# Fitting a minibinder to the strand edges of LptC

An exposed β-strand poses a double chemical problem: a partner must replace the water that hydrogen-bonds to its backbone while also accommodating its mix of oily, polar and charged side chains. Here a 66-residue minibinder meets such strands on LptC, the periplasmic protein of the LPS export ABC transporter, from an unclassified Flavobacteriales bacterium. All structures and binding effects below are computed, and none has been tested experimentally.

The target sequence is: MKELSSEQVTRFFLFILIFSCNNESIIKDFSNDENYSIETTTNASITHTINGKLKAKIDVGKMERFNKNQIIYLSEGVKLNFYNNNTITSTLTSEKAEIDEEKNLLKALINVTLTDKVEKILNSSSLVWDRNSDDVYTKENVTIKTNDEVIYGSGFKSDSKFEKYHINDVKGNFSFNVED

The starting binder is: MRTLTLTIEGPASADFETVGHVSIKRFRIPLPDENLYIEIEEVTIRNPDGDEIARLRVKKTLEPKQ

Structure prediction before any mutation:
Amino acid sequence: MKELSSEQVTRFFLFILIFSCNNESIIKDFSNDENYSIETTTNASITHTINGKLKAKIDVGKMERFNKNQIIYLSEGVKLNFYNNNTITSTLTSEKAEIDEEKNLLKALINVTLTDKVEKILNSSSLVWDRNSDDVYTKENVTIKTNDEVIYGSGFKSDSKFEKYHINDVKGNFSFNVED
Amino acid sequence: MRTLTLTIEGPASADFETVGHVSIKRFRIPLPDENLYIEIEEVTIRNPDGDEIARLRVKKTLEPKQ
Repeated sequence: MKELSSEQVTRFFLFILIFSCNNESIIKDFSNDENYSIETTTNASITHTINGKLKAKIDVGKMERFNKNQIIYLSEGVKLNFYNNNTITSTLTSEKAEIDEEKNLLKALINVTLTDKVEKILNSSSLVWDRNSDDVYTKENVTIKTNDEVIYGSGFKSDSKFEKYHINDVKGNFSFNVED
Repeated sequence: MRTLTLTIEGPASADFETVGHVSIKRFRIPLPDENLYIEIEEVTIRNPDGDEIARLRVKKTLEPKQ
């Protein structure tokens, strides 16, 4: 025990224990920072609208809220459909996700895919959807498979429709048809 | 008809966009010693059946953007 003077440390510890005559203070000091779920829903669906129009629908196996932050934890399979004019434009899947309600971000985690309507498939370890800007991005490695090529890279940014995207460090073979 | 393959192994960046039947591929390839880059842009137009009906390729040498 490499503590202060024994007498001051003893009184300080005893004073803390006396203050924990408010029992819940002591319990919180030792175990209260654990992430106890205060709300758990299984097989949940979350709908996001913009100006009354459907923008996204998220289906998850488990949804959890905790007191300590404004983050919704999604697990046991996450499927997010993006919409435009009531038509799905792209689909994001992952094993887990987190919704940061304060920052308006959805972070998809673990075996993340983003698939558009025309057979483009992105794979990554994580993707973030900024619900304000409608950007979908990651700094992680990505693999994008199209009908024509396989694209590798790191640093990805797209719209939610997966129609326009940028890759910071790109690799791959890109075919161009040349007519005589 | 011949297929030209551009192999990129980095460092390079790319932008891709599809609007309707128009596809755009844009690659930015840095020149190693001049703080310049080459931009290759290809625009492809397809019919509703997916057949290519037009193509335009533009190459530029540019200074890096901030």

Substitutions are always in the binder, and residues numbered above 66 belong to the target. Each design is built from and compared with the working design, the best so far, which is initially the starting binder.

## 1. F27T

Binder Phe27, in strand 3, rests against target Phe174 and Phe176. Should F27T be considered a downgrade?

Yes, a large predicted one. The complex cannot be modeled reliably, probably because small, polar threonine cannot cover the target's aromatic rings as phenylalanine does.

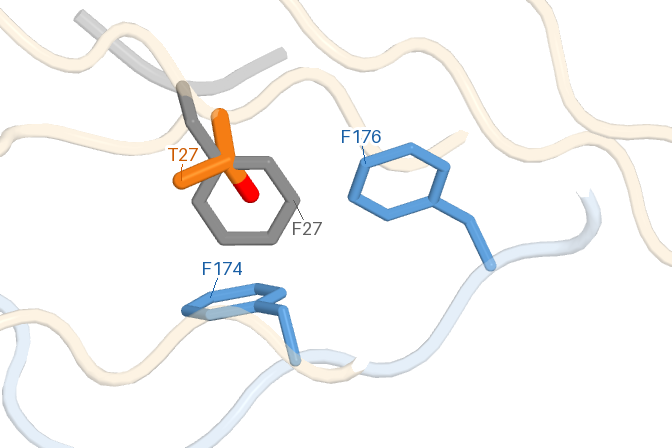
F27T is shown with the old side chain in gray, the new one in orange, and target Phe174 and Phe176 in blue. Each close-up shows one of several predicted models, with close polar atoms joined by dashes; only those that persist from model to model count as bonds in the text.

## 2. I8D

In strand 1, binder Ile8 touches target Val170 and Phe174 and shares a backbone hydrogen bond with Gly172. Does I8D improve binding, or is it a liability?

It is predicted to be a severe liability, and no clear binding mode emerges. Aspartate would likely have to shed water to sit among oily groups that cannot offset its charge.

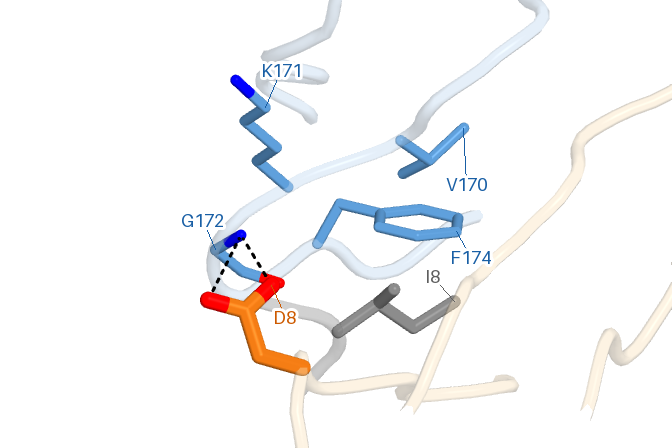
I8D appears with target Val170, Gly172 and Phe174.

## 3. S13V

Binder Ser13, in strand 2, lies against target Asn168. Is there any cause for concern with S13V?

No, predicted binding stays about the same. Valine touches target His166 instead, while binder Ala12 gains a backbone hydrogen bond to Asp169 and Phe16 reaches Ile167. These contacts bring no evident advantage, so serine stays.

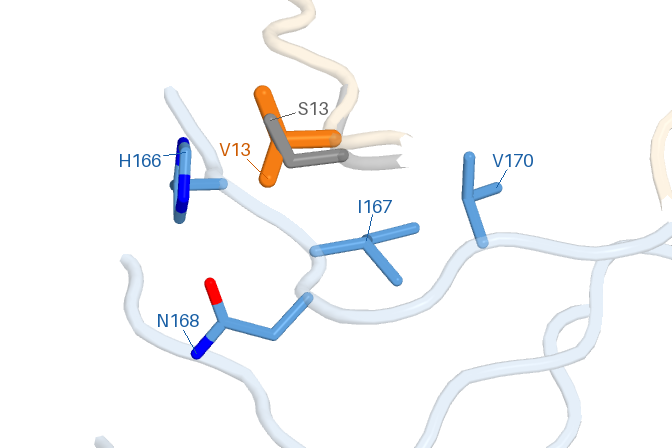
S13V is drawn with target His166, Ile167 and Asn168.

## 4. T18N and K65A

Binder Thr18, in strand 2, pairs its backbone with target Glu163, while loop residue Lys65 has no lasting target contact. Which way, if any, do T18N and K65A move binding?

Downward, in the prediction, and the binder's placement becomes uncertain. Asparagine favors strands less than threonine does and may loosen the pairing, but its effect cannot be separated from that of K65A.

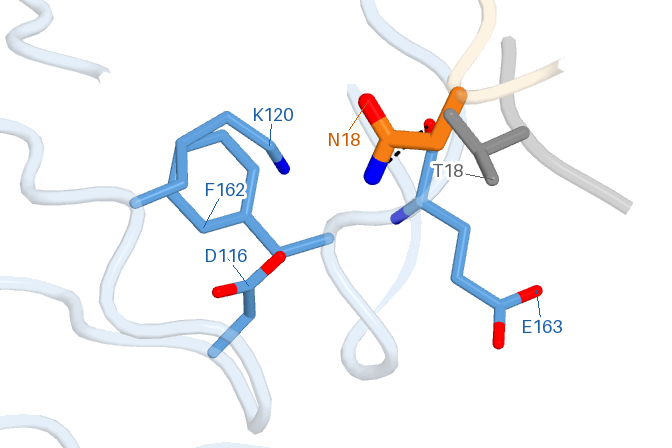
T18N appears with target Lys120, Phe162 and Glu163.

## 5. L4W, T5V and E17S

In binder strand 1, Leu4 bonds to the backbone of target Phe176 and touches Val178, and Thr5 meets Asn173. In strand 2, Glu17 lies against target Lys164. Is it fair to claim that L4W, T5V and E17S make a better binder?

No, predicted binding is far worse, with no dependable structure to inspect. Tryptophan may crowd the paired strands, valine removes a hydroxyl, and serine removes a negative charge near a lysine. Any of these could contribute.

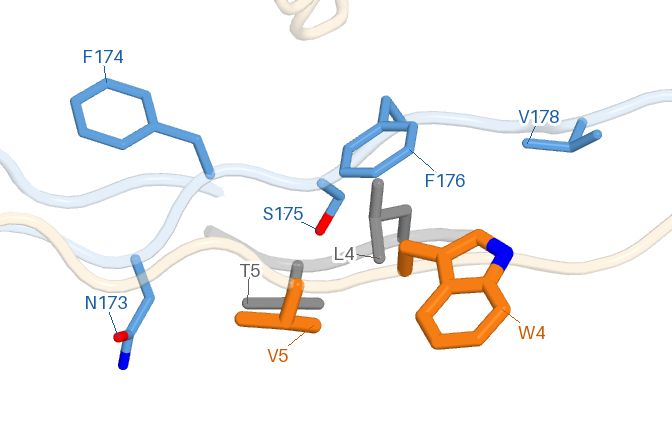
L4W and T5V are shown with target Asn173, Phe176 and Val178.

## 6. K25E

Binder Lys25, in strand 3, forms a salt bridge with target Glu149. Does K25E count as a step down from the working design?

Yes, a steep one by prediction. Although the new contacts are unresolved, the likely cause is that reversing the charge turns attraction to Glu149 into repulsion.

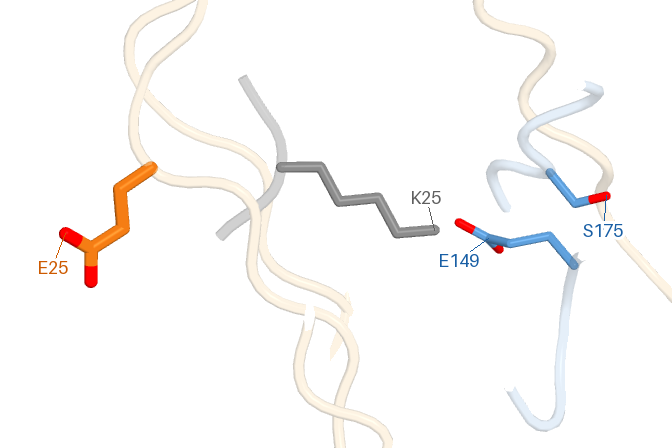
K25E is overlaid on the earlier design's pose, beside target Glu149 and Ser175.

## 7. F16I

Binder Phe16, in strand 2, nestles among target Ile151, Tyr165 and Phe174 and bonds to the backbone of Tyr165. Does F16I help binding or hurt it?

It is expected to hurt, and the binder finds no convincing position. Isoleucine remains hydrophobic but probably lacks the reach and flat face needed to span this patch.

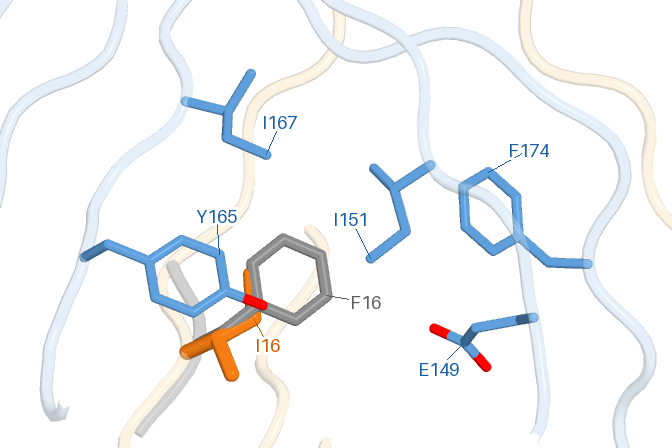
F16I appears with target Ile151, Tyr165 and Phe174.

## 8. L4I and A14E

Binder Leu4 pairs with target Phe176 and touches Val178. Binder Ala14, in strand 2, hydrogen-bonds through its backbone to target His166 and Ile167 and touches Val170. Should L4I with A14E worry us?

Yes, binding is predicted to worsen sharply, leaving the bound arrangement unclear. Glutamate brings charge toward oily Val170, and isoleucine branches closer to the backbone than leucine, so either may disturb the fit.

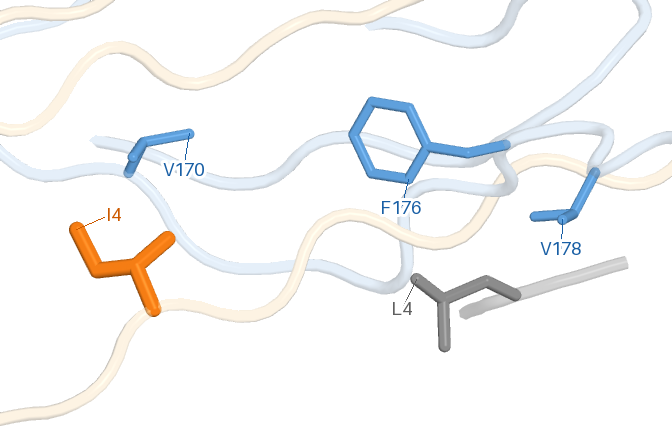
L4I is overlaid on the earlier design's pose, with target Val170, Phe176 and Val178.

## 9. A12P and E42D

Binder loop residue Ala12 shares a backbone hydrogen bond with target Val170, and Glu42, in strand 4, leans on Phe176. In which direction, if any, do A12P and E42D shift binding?

Far downward, according to the model, which yields no trustworthy complex. Proline restricts the backbone and lacks an amide hydrogen, so it may upset the pairing. The shorter aspartate may also fit poorly against Phe176.

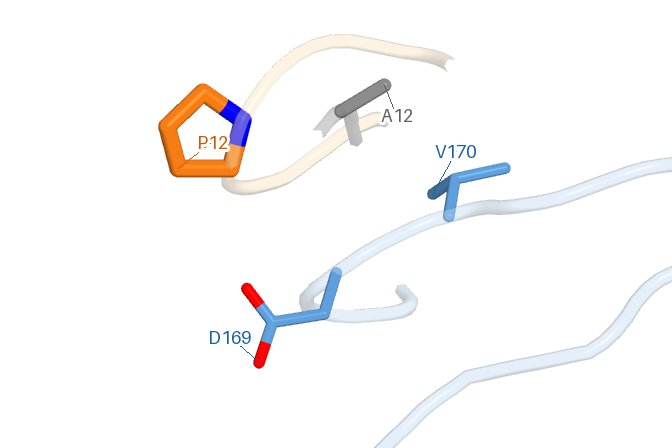
A12P is drawn with target Asp169 and Val170.

## 10. L6F and A14Q

Binder Leu6, in strand 1, pairs with target Phe174 and touches Phe176, while Ala14 pairs with Ile167 and touches Val170. Can we agree that L6F with A14Q binds better?

No, it is predicted to bind worse, and its contacts cannot be assigned. The larger ring may crowd Phe176, or glutamine's polar amide may be ill suited to the surface around Val170.

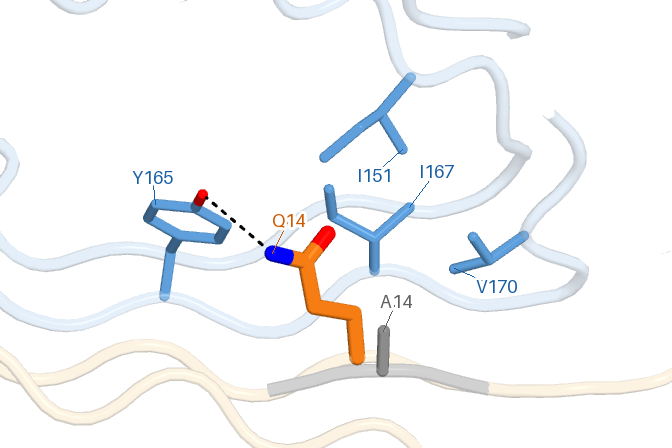
A14Q appears with target Ile151, Tyr165, Ile167 and Val170.

## 11. L4P and F16N

Binder Leu4 bonds to the backbone of target Phe176, and Phe16 covers Ile151, Tyr165 and Phe174. Is the design with L4P and F16N a downgrade?

Yes, the predicted loss is large, and no settled interface remains. Both substitutions are plausible causes, since proline interrupts strand hydrogen bonding and asparagine gives up a broad nonpolar surface.

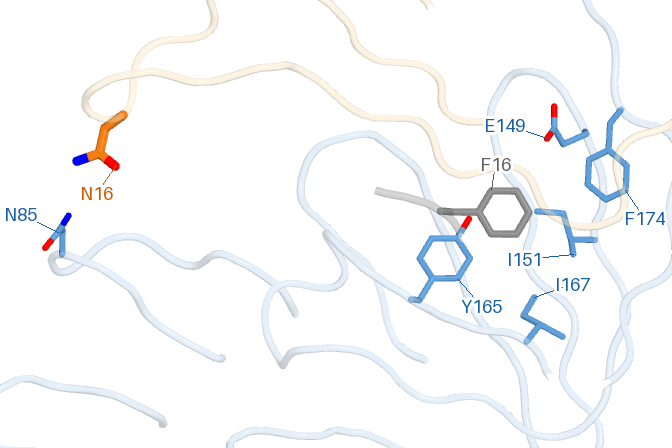
F16N is overlaid on the earlier design's pose, with target Ile151, Tyr165 and Phe174.

## 12. F16L

The working design still sets Phe16 against target Ile151, Tyr165 and Phe174. Is F16L an improvement or a liability?

A liability, by prediction, with the binding geometry left in doubt. Leucine falls short as isoleucine does, suggesting that the ring's size and shape matter beyond simple oiliness.

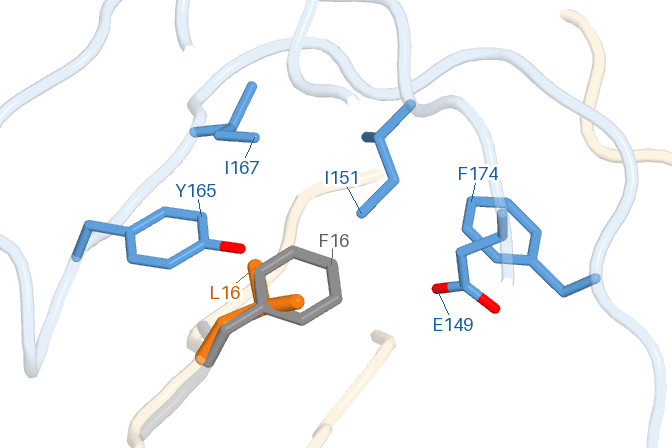
F16L is shown with target Ile151, Tyr165 and Phe174.

## 13. M1F and E17T

Met1, at the binder's N-terminus, touches target Asn177, and binder Glu17 touches Lys164. Need we worry about M1F with E17T?

Yes, binding is expected to fall greatly, and no reliable contacts are available to explain it. Losing the charge near Lys164 may matter, as might replacing flexible methionine with a rigid ring.

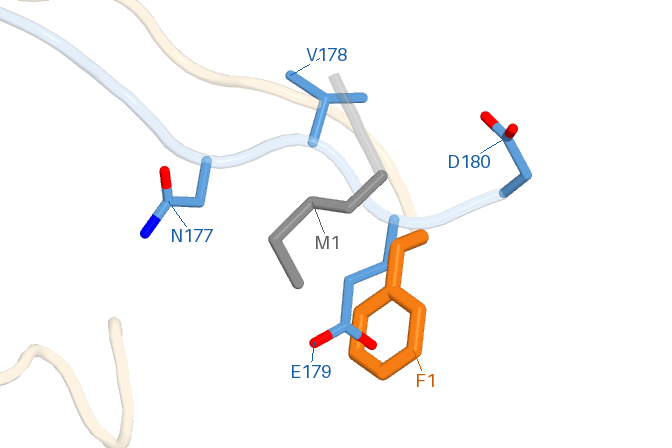
M1F is overlaid on the earlier design's pose, with target Asn177 through Asp180.

## 14. A54S

Binder Ala54, in strand 5, makes no persistent contact with the target. Which way, if any, does A54S move binding?

Strongly upward in the prediction, and this becomes the working design. Ser54 only grazes target Glu179, while binder Leu56 gains contact with Phe176. Serine may help strand 5 settle against the target, though these modest changes do not fully explain so large a gain.

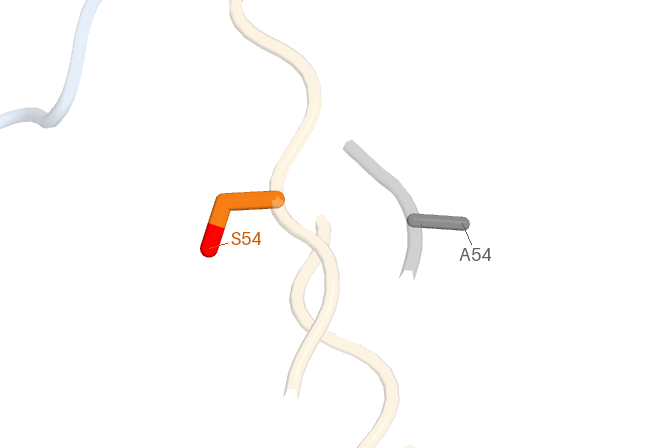
A54S is shown with the old binder overlaid on the new pose and no target residue near enough to draw.

## 15. E17K and I40Q

In the working design, Glu17 touches target Lys164, and Ile40, in strand 4, touches Phe176. Would a claim that E17K with I40Q binds better hold up?

No, computed binding is far worse, and the binder cannot be placed with confidence. The new lysine may repel Lys164, while glutamine may weaken the nonpolar cover over Phe176. Neither is kept.

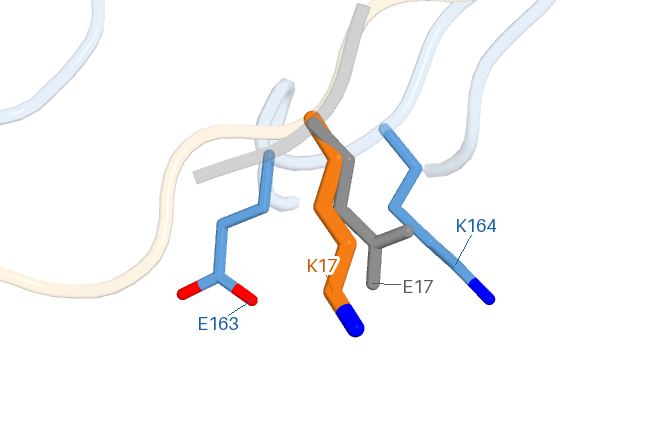
E17K appears with target Glu163 and Lys164.

## 16. E42T and I53T

Binder Glu42 leans on target Phe176, while Ile53, in strand 5, has no regular target partner. Should E42T with I53T be considered a downgrade?

No, it is a predicted upgrade, and both join A54S in the working design. Thr42 keeps the contact with Phe176, and Thr53 meets target Glu179. Binder Met1 now reaches Val178, Phe16 reaches Ile167, and Ala12 bonds to the backbone of Asp169. Meanwhile, Leu6 and Phe27 lose touch with Phe176, and Ser13 with Asn168.

Threonine suits a strand and removes a charge beside an aromatic ring at position 42, but the gain could come from either substitution.

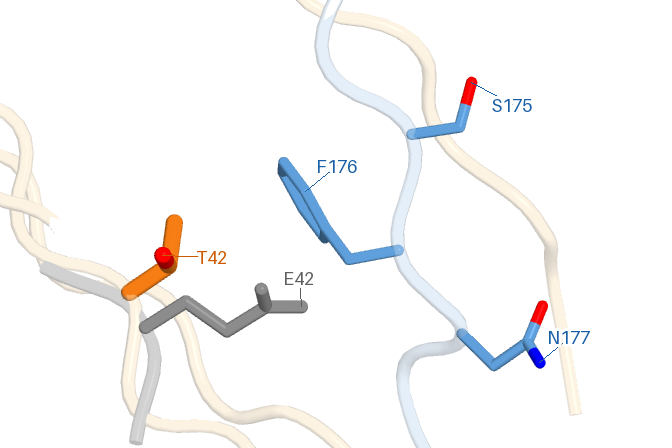
E42T is drawn with target Ser175, Phe176 and Asn177.

## 17. S13T, A14L and K60V

Binder Ser13 now only brushes the target from His166 to Val170. Ala14 bonds through its backbone to His166 and Ile167 and touches Val170, and Lys60, in strand 5, has no stable target contact. Do S13T, A14L and K60V help binding or hurt it?

They are predicted to help, and all are kept. Thr13 rests against target His166 and Asn168. Leu14 loses the bond to His166, keeps the one to Ile167, and presses against Ile167 and Val170, while Val60 has no steady target partner. Binder Phe16 and Thr18 gain packing against Glu163, although Phe16 leaves Ile151 and Ile167, and Ala12 loses its bond to Asp169.

Leucine plausibly suits this oily patch better than alanine, glutamate or glutamine, but no design changes position 14 alone.

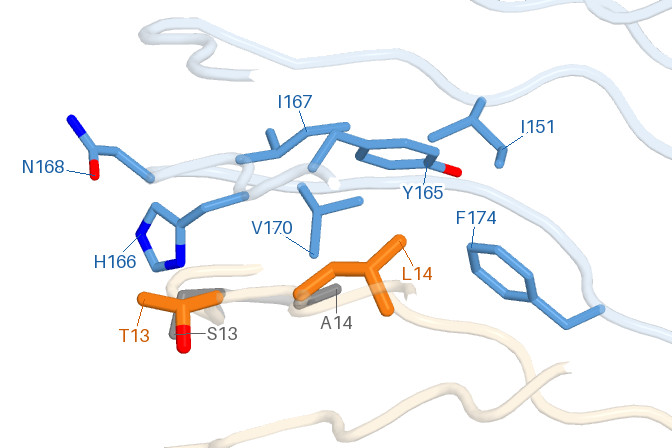
A14L and S13T appear with target His166, Ile167, Asn168 and Val170.

## What does this target want from a binder?

The best design overall carries S13T, A14L, E42T, I53T, A54S and K60V. It is predicted to bind far better than the starting binder, with a confidently modeled interface.

Its sequence is: MRTLTLTIEGPATLDFETVGHVSIKRFRIPLPDENLYIEIETVTIRNPDGDETSRLRVKVTLEPKQ

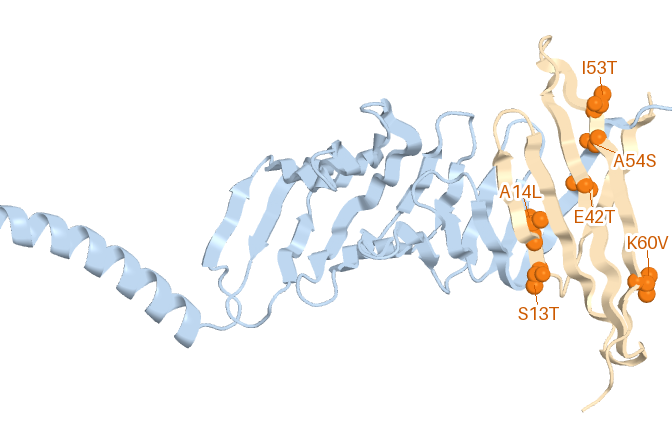
The final complex shows the target in pale blue and the binder in pale orange, with side chains that differ from the start as orange spheres.

The predictions favor a binder that pairs backbone to backbone with the target. Binder strand 1 follows target Gly172 to Val178, strand 2 and the preceding loop follow Glu163 to Val170, and Ser54 ultimately bonds to the backbone of Asn177. A54S is the only substitution that improves predicted binding on its own.

Around this framework, the models favor phenylalanine at binder positions 16 and 27, against target Tyr165 and Phe174 respectively, hydrophobic Ile8 beside Val170 and Phe174, and positive Lys25 opposite Glu149. With less direct support, they favor leucines at 4, 6 and 14, glutamate at 17 beside target Lys164, and uncharged Thr42 and Leu56 against Phe176.

The predictions argue against a negative charge at binder position 8 or 25 and against smaller, nonaromatic replacements for either phenylalanine. Proline in the paired segments also looks unfavorable, though it appears only alongside other substitutions.